# Tuning a nanobody against an Acorus pectinesterase inhibitor domain

A phenylalanine stands out from one helix of this binding site, with a lysine one turn away and a proline-rich loop nearby. The target is a pectinesterase inhibitor domain-containing protein from Acorus, and the binder is a nanobody (VHH). All structures and binding effects here are computed, not measured.

Target sequence: MALLLLFLLLSAVQHSSADANFIKTTCGHLRFRSDVCVRLLELDQRSYAATTNEELSNIALDIITNNYTKVCNFLRDMASQHHGEPIQDPCDQCVFYYNEAVQKLHDAQALMAKKAYNDASLLVDDAVNAPNSCESVFSGAVIPSPVKQTDAYLLDDSQVTRDLIRLLIS

Starting nanobody: EVQLVESGGGLVQPGGSLTLSCAASGFDFSTALLAWYRQAPGKKRELVAFILFDGSTNYMDSVKGRFTISRDNAKNSVYLQMNSLRAEDTAVYYCAAWIIEIVEWSWGQGTLVTVSS

This is the structural model for those sequences.
């Protein structure tokens, strides 16, 4: 009871309208998916302390890099739990695509640190090959994808992240 | 706040049946992948069954034909019907949700199932 009340109070204190306005203003510069942009950035408390578009772009990139890694781990676990069953092979193929994407996203983070924004945005764009290819693998196997909804979210989140980084290109 | 609360565990004889229930809150239940995991003493946690947003299911081989996972989106609840129970099914059973908004597993606290004479 007391811990729940404290958690709720801390959450309320961290969400001022001025902090939320910077997120909304930055996301409003995107041609598409401004609502996805707000949702993505608001998942991370660091976004409410950000004062620059570069900070928000780095937060978005960190979120999707972690989420790609989590999906890769999810698929790896699915494959191991279903060894020798039809769903194993599609899961293993998806792990391959997601491992490649995770490496590209790590490389994008290193490029952001060097302010190589165009190159970073291209790597983020390339990383959407993982959710797209993974869904094609399940469709081709005629097996319901356990990551169908997650792949759709990551595709949108990655495009938002790419577009946030593109705002930094002079 | 995400919550998953299991119930229905207990002591049952071999060949018996139990229904586990899990009440969920704090996330969009209708889009989540719901799962039951179990962990026997000294063993790794293992996936027992999962059910997708569209009702599609998967089971580990050792429980196929004996266990049935189901979901009720109106009640934000997921169930595991366990029939023809064996001593090997003795474990703590965990309700889990793969929450797509945060790309995260969320776990219940577990409910103990003991299959013993």

Numbering runs sequentially along each chain, with no antibody scheme. Each variant is built on and compared with the best design so far, called the template.

## Variant 1: p.Trp98Tyr/p.Glu104Ile

In the binder's CDR3, Trp98 lies against target Lys70, Val71 and Phe74 and hydrogen-bonds to Thr150. Binder Glu104 forms a salt bridge with that same lysine.

Adding p.Trp98Tyr/p.Glu104Ile is predicted to make binding far weaker. No reliable bound arrangement emerges, so there are no new contacts to read. Shrinking the ring while removing a charge pair may be too much to lose at once.

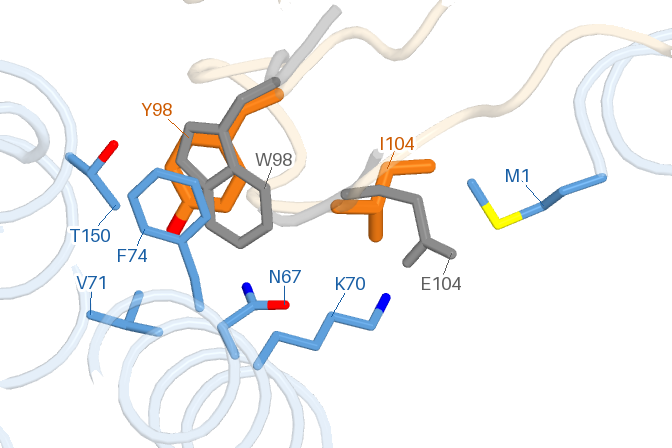
The p.Trp98Tyr/p.Glu104Ile substitutions, with old side chains gray, new ones orange, and target residues including Lys70, Val71, Phe74 and Thr150 blue. The close-ups each come from a single predicted structure, whose polar contacts are dashed; a bond that most other predictions lack is treated as absent in the text.

## Variant 2: p.Trp98Phe/p.Val103Ile

Binder Trp98 now becomes phenylalanine, while CDR3 Val103, which touches target Asn67, Lys70 and Thr150, gains a carbon.

The predicted affinity goes down. Ile103 keeps valine's partners, but Phe98 reaches only target Phe74 and Thr150 and cannot supply the hydrogen bond. Framework hydrogen bonds to target Asp77 and Gln81 also disappear. The smaller ring is the likelier cause.

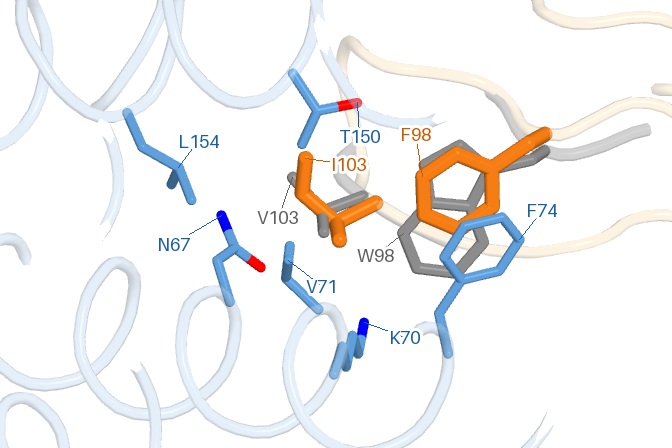
The p.Trp98Phe/p.Val103Ile substitutions beside target Asn67, Lys70, Phe74 and Thr150.

## Variant 3: p.Trp98Tyr/p.Val103Ile

The same two binder residues change, both starting in contact with target Lys70 and Thr150, but position 98 takes tyrosine.

Modelling suggests poorer binding to the target. Tyr98 touches only target Thr150, and Ile103 trades that residue for target Leu154. Neither single ring seems to span the two helices as tryptophan does. The drop is smaller than in variant 1, hinting that binder Glu104 contributes too.

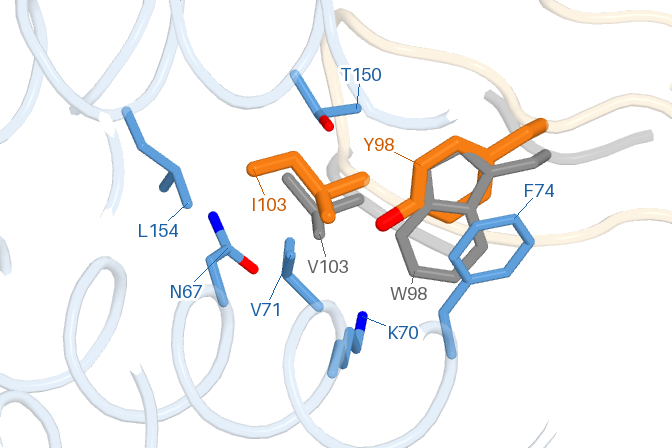
The p.Trp98Tyr/p.Val103Ile substitutions with target Lys70, Phe74, Thr150 and Leu154.

## Variant 4: p.Leu33Pro/p.Asn58Asp

Leu33 in CDR1 sits against target Phe74 and Pro146, and Asn58 in CDR2 rests on target His82.

With these substitutions, the modelled association seems to deteriorate sharply, and the binder finds no convincing placement. Proline could distort the backbone, and aspartate could be repelled by target Glu85, but the two effects cannot be separated.

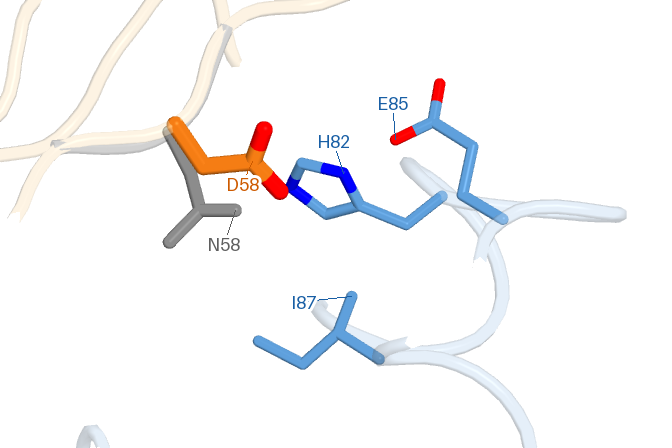
The p.Asn58Asp substitution, laid onto the earlier design's pose, near target His82, Glu85 and Ile87.

## Variant 5: p.Thr31His/p.Phe50Val

Thr31 in CDR1 only grazes target Gln149, whereas Phe50 in CDR2 presses against target Met78 and His82.

This binder is predicted to underperform the template by a wide margin, and its bound position is uncertain. Losing a large hydrophobic ring is a plausible cause, although the bulkier histidine may contribute.

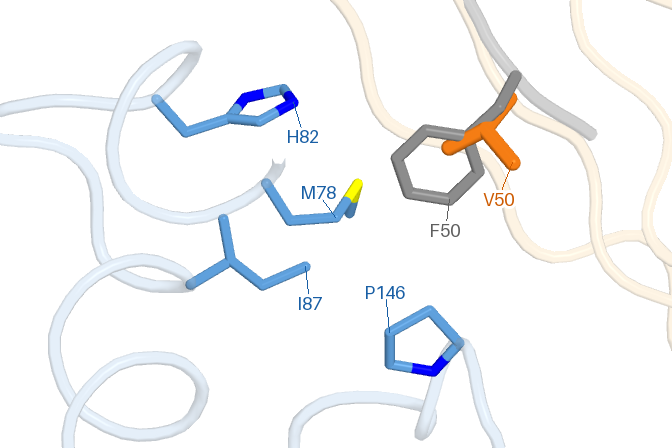
The p.Phe50Val substitution among target Met78, His82, Ile87 and Pro146.

## Variant 6: p.Asn58Tyr/p.Val103Ile

Binder Asn58, next to target His82, becomes tyrosine. Binder Val103, against target Asn67, Lys70 and Thr150, becomes isoleucine.

For predicted binding, the pair is beneficial, and it becomes the template. Tyr58 hydrogen-bonds to target Glu85 and leans on Ile87, while binder Ile103 keeps the same partners. Binder Leu47, Phe50 and Leu52 gain packing, though the framework hydrogen bonds to target Asp77 and Gln81 are lost. Tyrosine probably drives the gain, since it offers both a ring for a hydrophobic neighbour and a donor for a carboxylate.

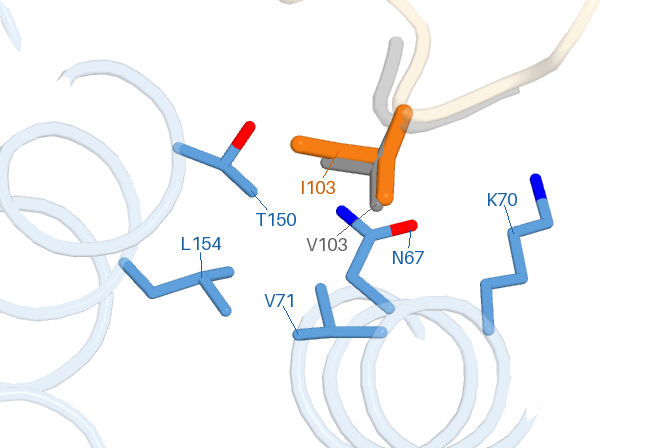
The p.Val103Ile substitution near target Asn67, Lys70 and Thr150.

## Variant 7: p.Tyr58Phe/p.Ile102Glu

Binder Tyr58 engages target Glu85 and Ile87, and Ile102 in CDR3 hydrogen-bonds through its backbone to target Lys70.

Adding this pair is expected to make binding much weaker. Phe58 contacts target His82 and Ile87 without the bond to Glu85, while binder Glu102 keeps its backbone bond. The missing hydroxyl may matter, but so may swapping a hydrophobic CDR3 residue for another acid.

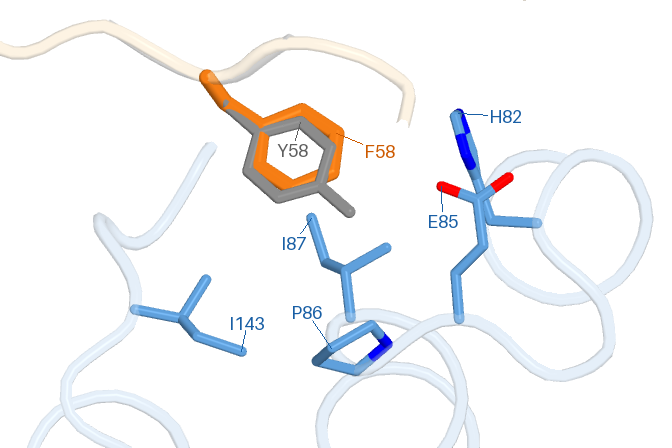
The p.Tyr58Phe substitution with target His82, Glu85, Ile87 and Ile143.

## Variant 8: p.Phe50Val/p.Glu101Leu

In this template, binder Phe50 nestles among target Ile87, Pro144 and Pro146. Glu101 in CDR3 merely brushes target Leu43 and Tyr153.

The computed affinity falls steeply. Val50 hardly reaches target Met78, and new contacts, including binder Leu101 against target Arg39, do not compensate. Both Val50 variants fare badly, suggesting that this hydrophobic patch needs a large side chain.

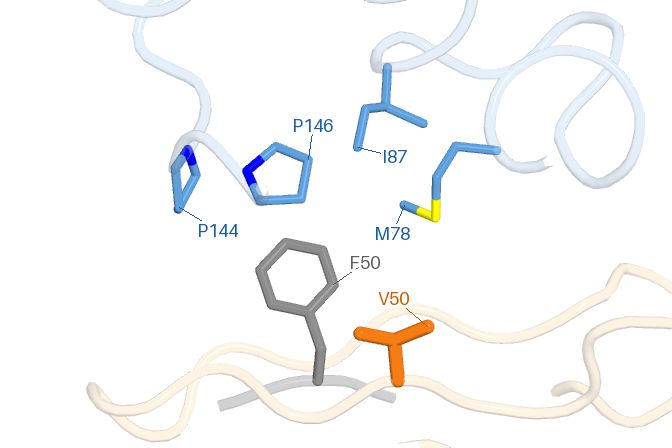
The p.Phe50Val substitution facing target Met78, Ile87, Pro144 and Pro146.

## Variant 9: p.Phe53Asn/p.Glu101Leu

Phe53 in CDR2 lies against target Gln149. It changes together with binder Glu101, at the fringe near target Leu43 and Tyr153.

Modelling suggests essentially unchanged binding, so the template stays. Asn53 keeps the Gln149 contact and adds a hydrogen bond to it, and Leu101 meets target Leu43. That Leu101 is tolerated here points further toward Val50 as the problem in variant 8.

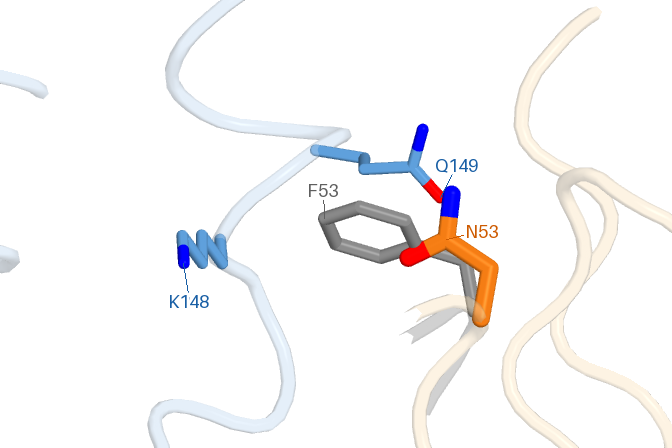
The p.Phe53Asn substitution beside target Lys148 and Gln149.

## Variant 10: p.Leu33Ile/p.Phe53Tyr

Binder Leu33 now touches target Pro146, and binder Phe53 touches target Gln149.

With these substitutions, the predicted association seems to deteriorate. Both new residues keep their partners, and binder Leu52 slips away from target Ser145. The contacts do little to explain the result.

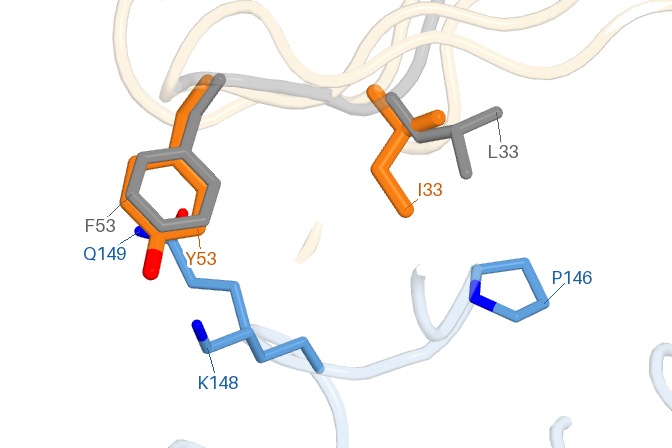
The p.Leu33Ile/p.Phe53Tyr substitutions with target Pro146, Lys148 and Gln149.

## Variant 11: p.Ile100Val/p.Trp105Met

In CDR3, Ile100 rests on target Gln149 and Tyr153, and Trp105 on target Phe74.

This binder is predicted to outbind the template, and it takes over that role. Val100 and Met105 retain those contacts. Binder Trp98 gains packing against target Val71, and binder Asp61 gains a backbone hydrogen bond to target Glu85. Smaller side chains may let CDR3 settle more snugly, though neither substitution can be credited alone.

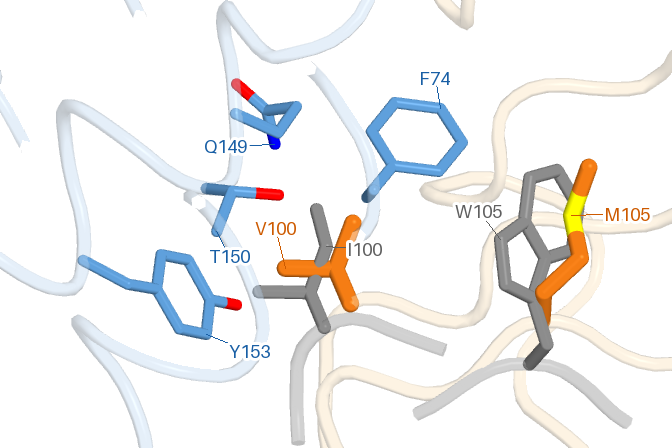
The p.Ile100Val/p.Trp105Met substitutions near target Phe74, Gln149, Thr150 and Tyr153.

## Variant 12: p.Leu52Gln/p.Tyr58Gly

Leu52 in CDR2 lies along target Pro144 and Ser145. Binder Tyr58 now packs against target Ile87 and Ile143, without its bond to Glu85.

For predicted binding, the pair is very harmful. Gln52 hydrogen-bonds to the backbone of target Ser145, but Gly58 makes no lasting contact. Stripping the ring from the two isoleucines probably costs more than the new bond returns.

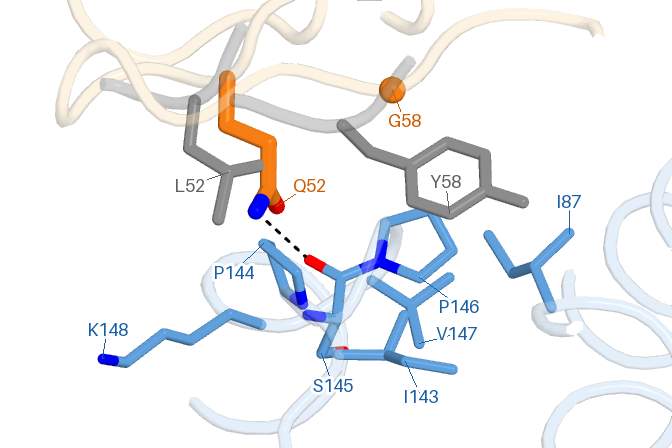
The p.Leu52Gln/p.Tyr58Gly substitutions with target Ile87, Ile143, Pro144 and Ser145.

## Variant 13: p.Leu52Glu/p.Ile103Val

Binder Leu52, on target Pro144 and Ser145, becomes glutamate. Binder Ile103, on target Asn67, Lys70 and Thr150, returns to valine.

Adding this pair is predicted to make binding tighter, and both substitutions are carried forward. Glu52 runs along target Ser145 and Pro146 and hydrogen-bonds to the backbone of Lys148. Binder Val103 keeps the same partners, so a carboxylate suited to the exposed target backbone is the likelier explanation.

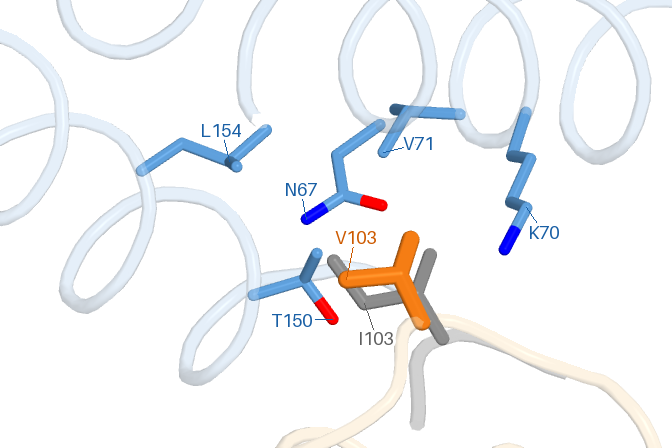
The p.Ile103Val substitution beside target Asn67, Lys70 and Thr150.

## Variant 14: p.Phe53Gln/p.Tyr58His

Binder Phe53 now covers target Lys148 and Gln149. Binder Tyr58 contacts target Ile87 and Ile143 and again hydrogen-bonds to Glu85.

The predicted affinity drops a long way. Gln53 keeps only target Gln149, His58 keeps only target Ile87, and binder Glu52 loses its bond to the target backbone. Since position 53 tolerates an amide in variant 9, histidine's shorter reach is the stronger suspect.

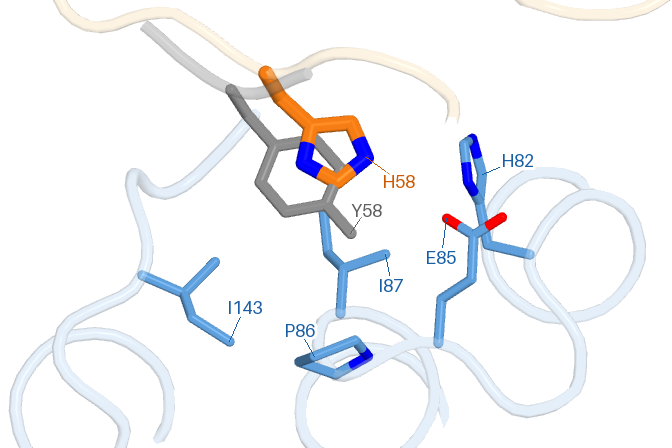
The p.Tyr58His substitution among target His82, Glu85, Ile87 and Ile143.

## Variant 15: p.Glu52Leu/p.Phe53Asp

Binder Glu52 touches target Ser145, Pro146 and the Lys148 backbone, while binder Phe53 lies over target Lys148 and Gln149.

Modelling suggests about the same binding, and the template is kept. Leu52 returns to target Pro144 and Ser145, and Asp53 hydrogen-bonds to target Gln149. An acid at position 53 may make up for the one removed next door.

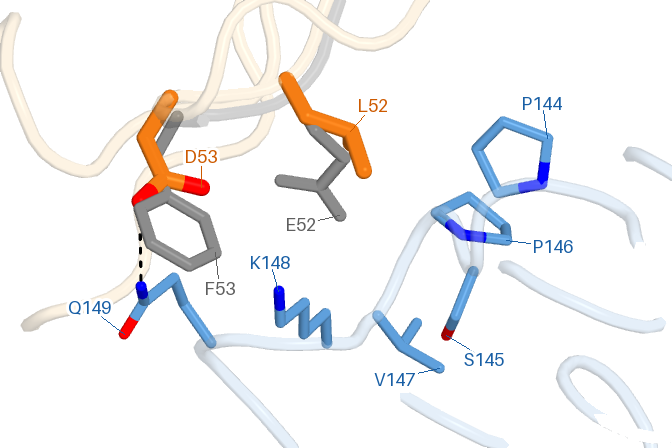
The p.Glu52Leu/p.Phe53Asp substitutions along target Pro144 through Gln149.

## The best design: p.Leu52Glu/p.Asn58Tyr/p.Ile100Val/p.Trp105Met

Variant 13 is the best overall. It is predicted to bind far better than the starting nanobody, with a confidently modelled interface.

Final sequence: EVQLVESGGGLVQPGGSLTLSCAASGFDFSTALLAWYRQAPGKKRELVAFIEFDGSTYYMDSVKGRFTISRDNAKNSVYLQMNSLRAEDTAVYYCAAWIVEIVEMSWGQGTLVTVSS

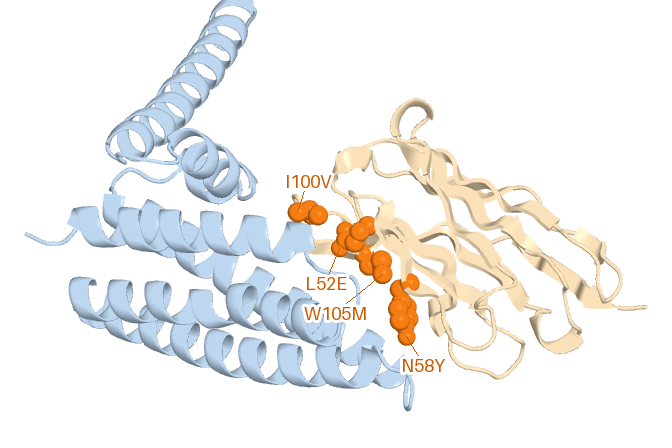
The whole final complex, with the target pale blue, the binder pale orange, and side chains that differ from the start as orange spheres.

## What this target wants from a binder

Every variant changes two residues, so single-position preferences are inferences. The predictions favor three aromatic anchors on the binder. Trp98 bridges target Val71, Phe74 and Thr150. Phe50 fills the patch formed by target Met78, Ile87, Pro144 and Pro146. Tyr58 covers target Ile87 and Ile143 and can hydrogen-bond to Glu85.

Around these anchors, the favored design pairs binder Glu104 with target Lys70 and binder Asp54 with target Lys148, while Glu52 reaches the target backbone. It keeps Leu33 on target Pro146 and uses modest hydrophobic side chains in CDR3: Val100, Val103 and Met105. Binder positions 52, 53 and 101 appear to allow some variation, depending on the accompanying substitution.

The predictions argue against smaller rings at binder position 98, valine at 50, or giving up Tyr58. With less certainty, they also discourage replacing Leu33 or Glu104, or placing an acid at 102.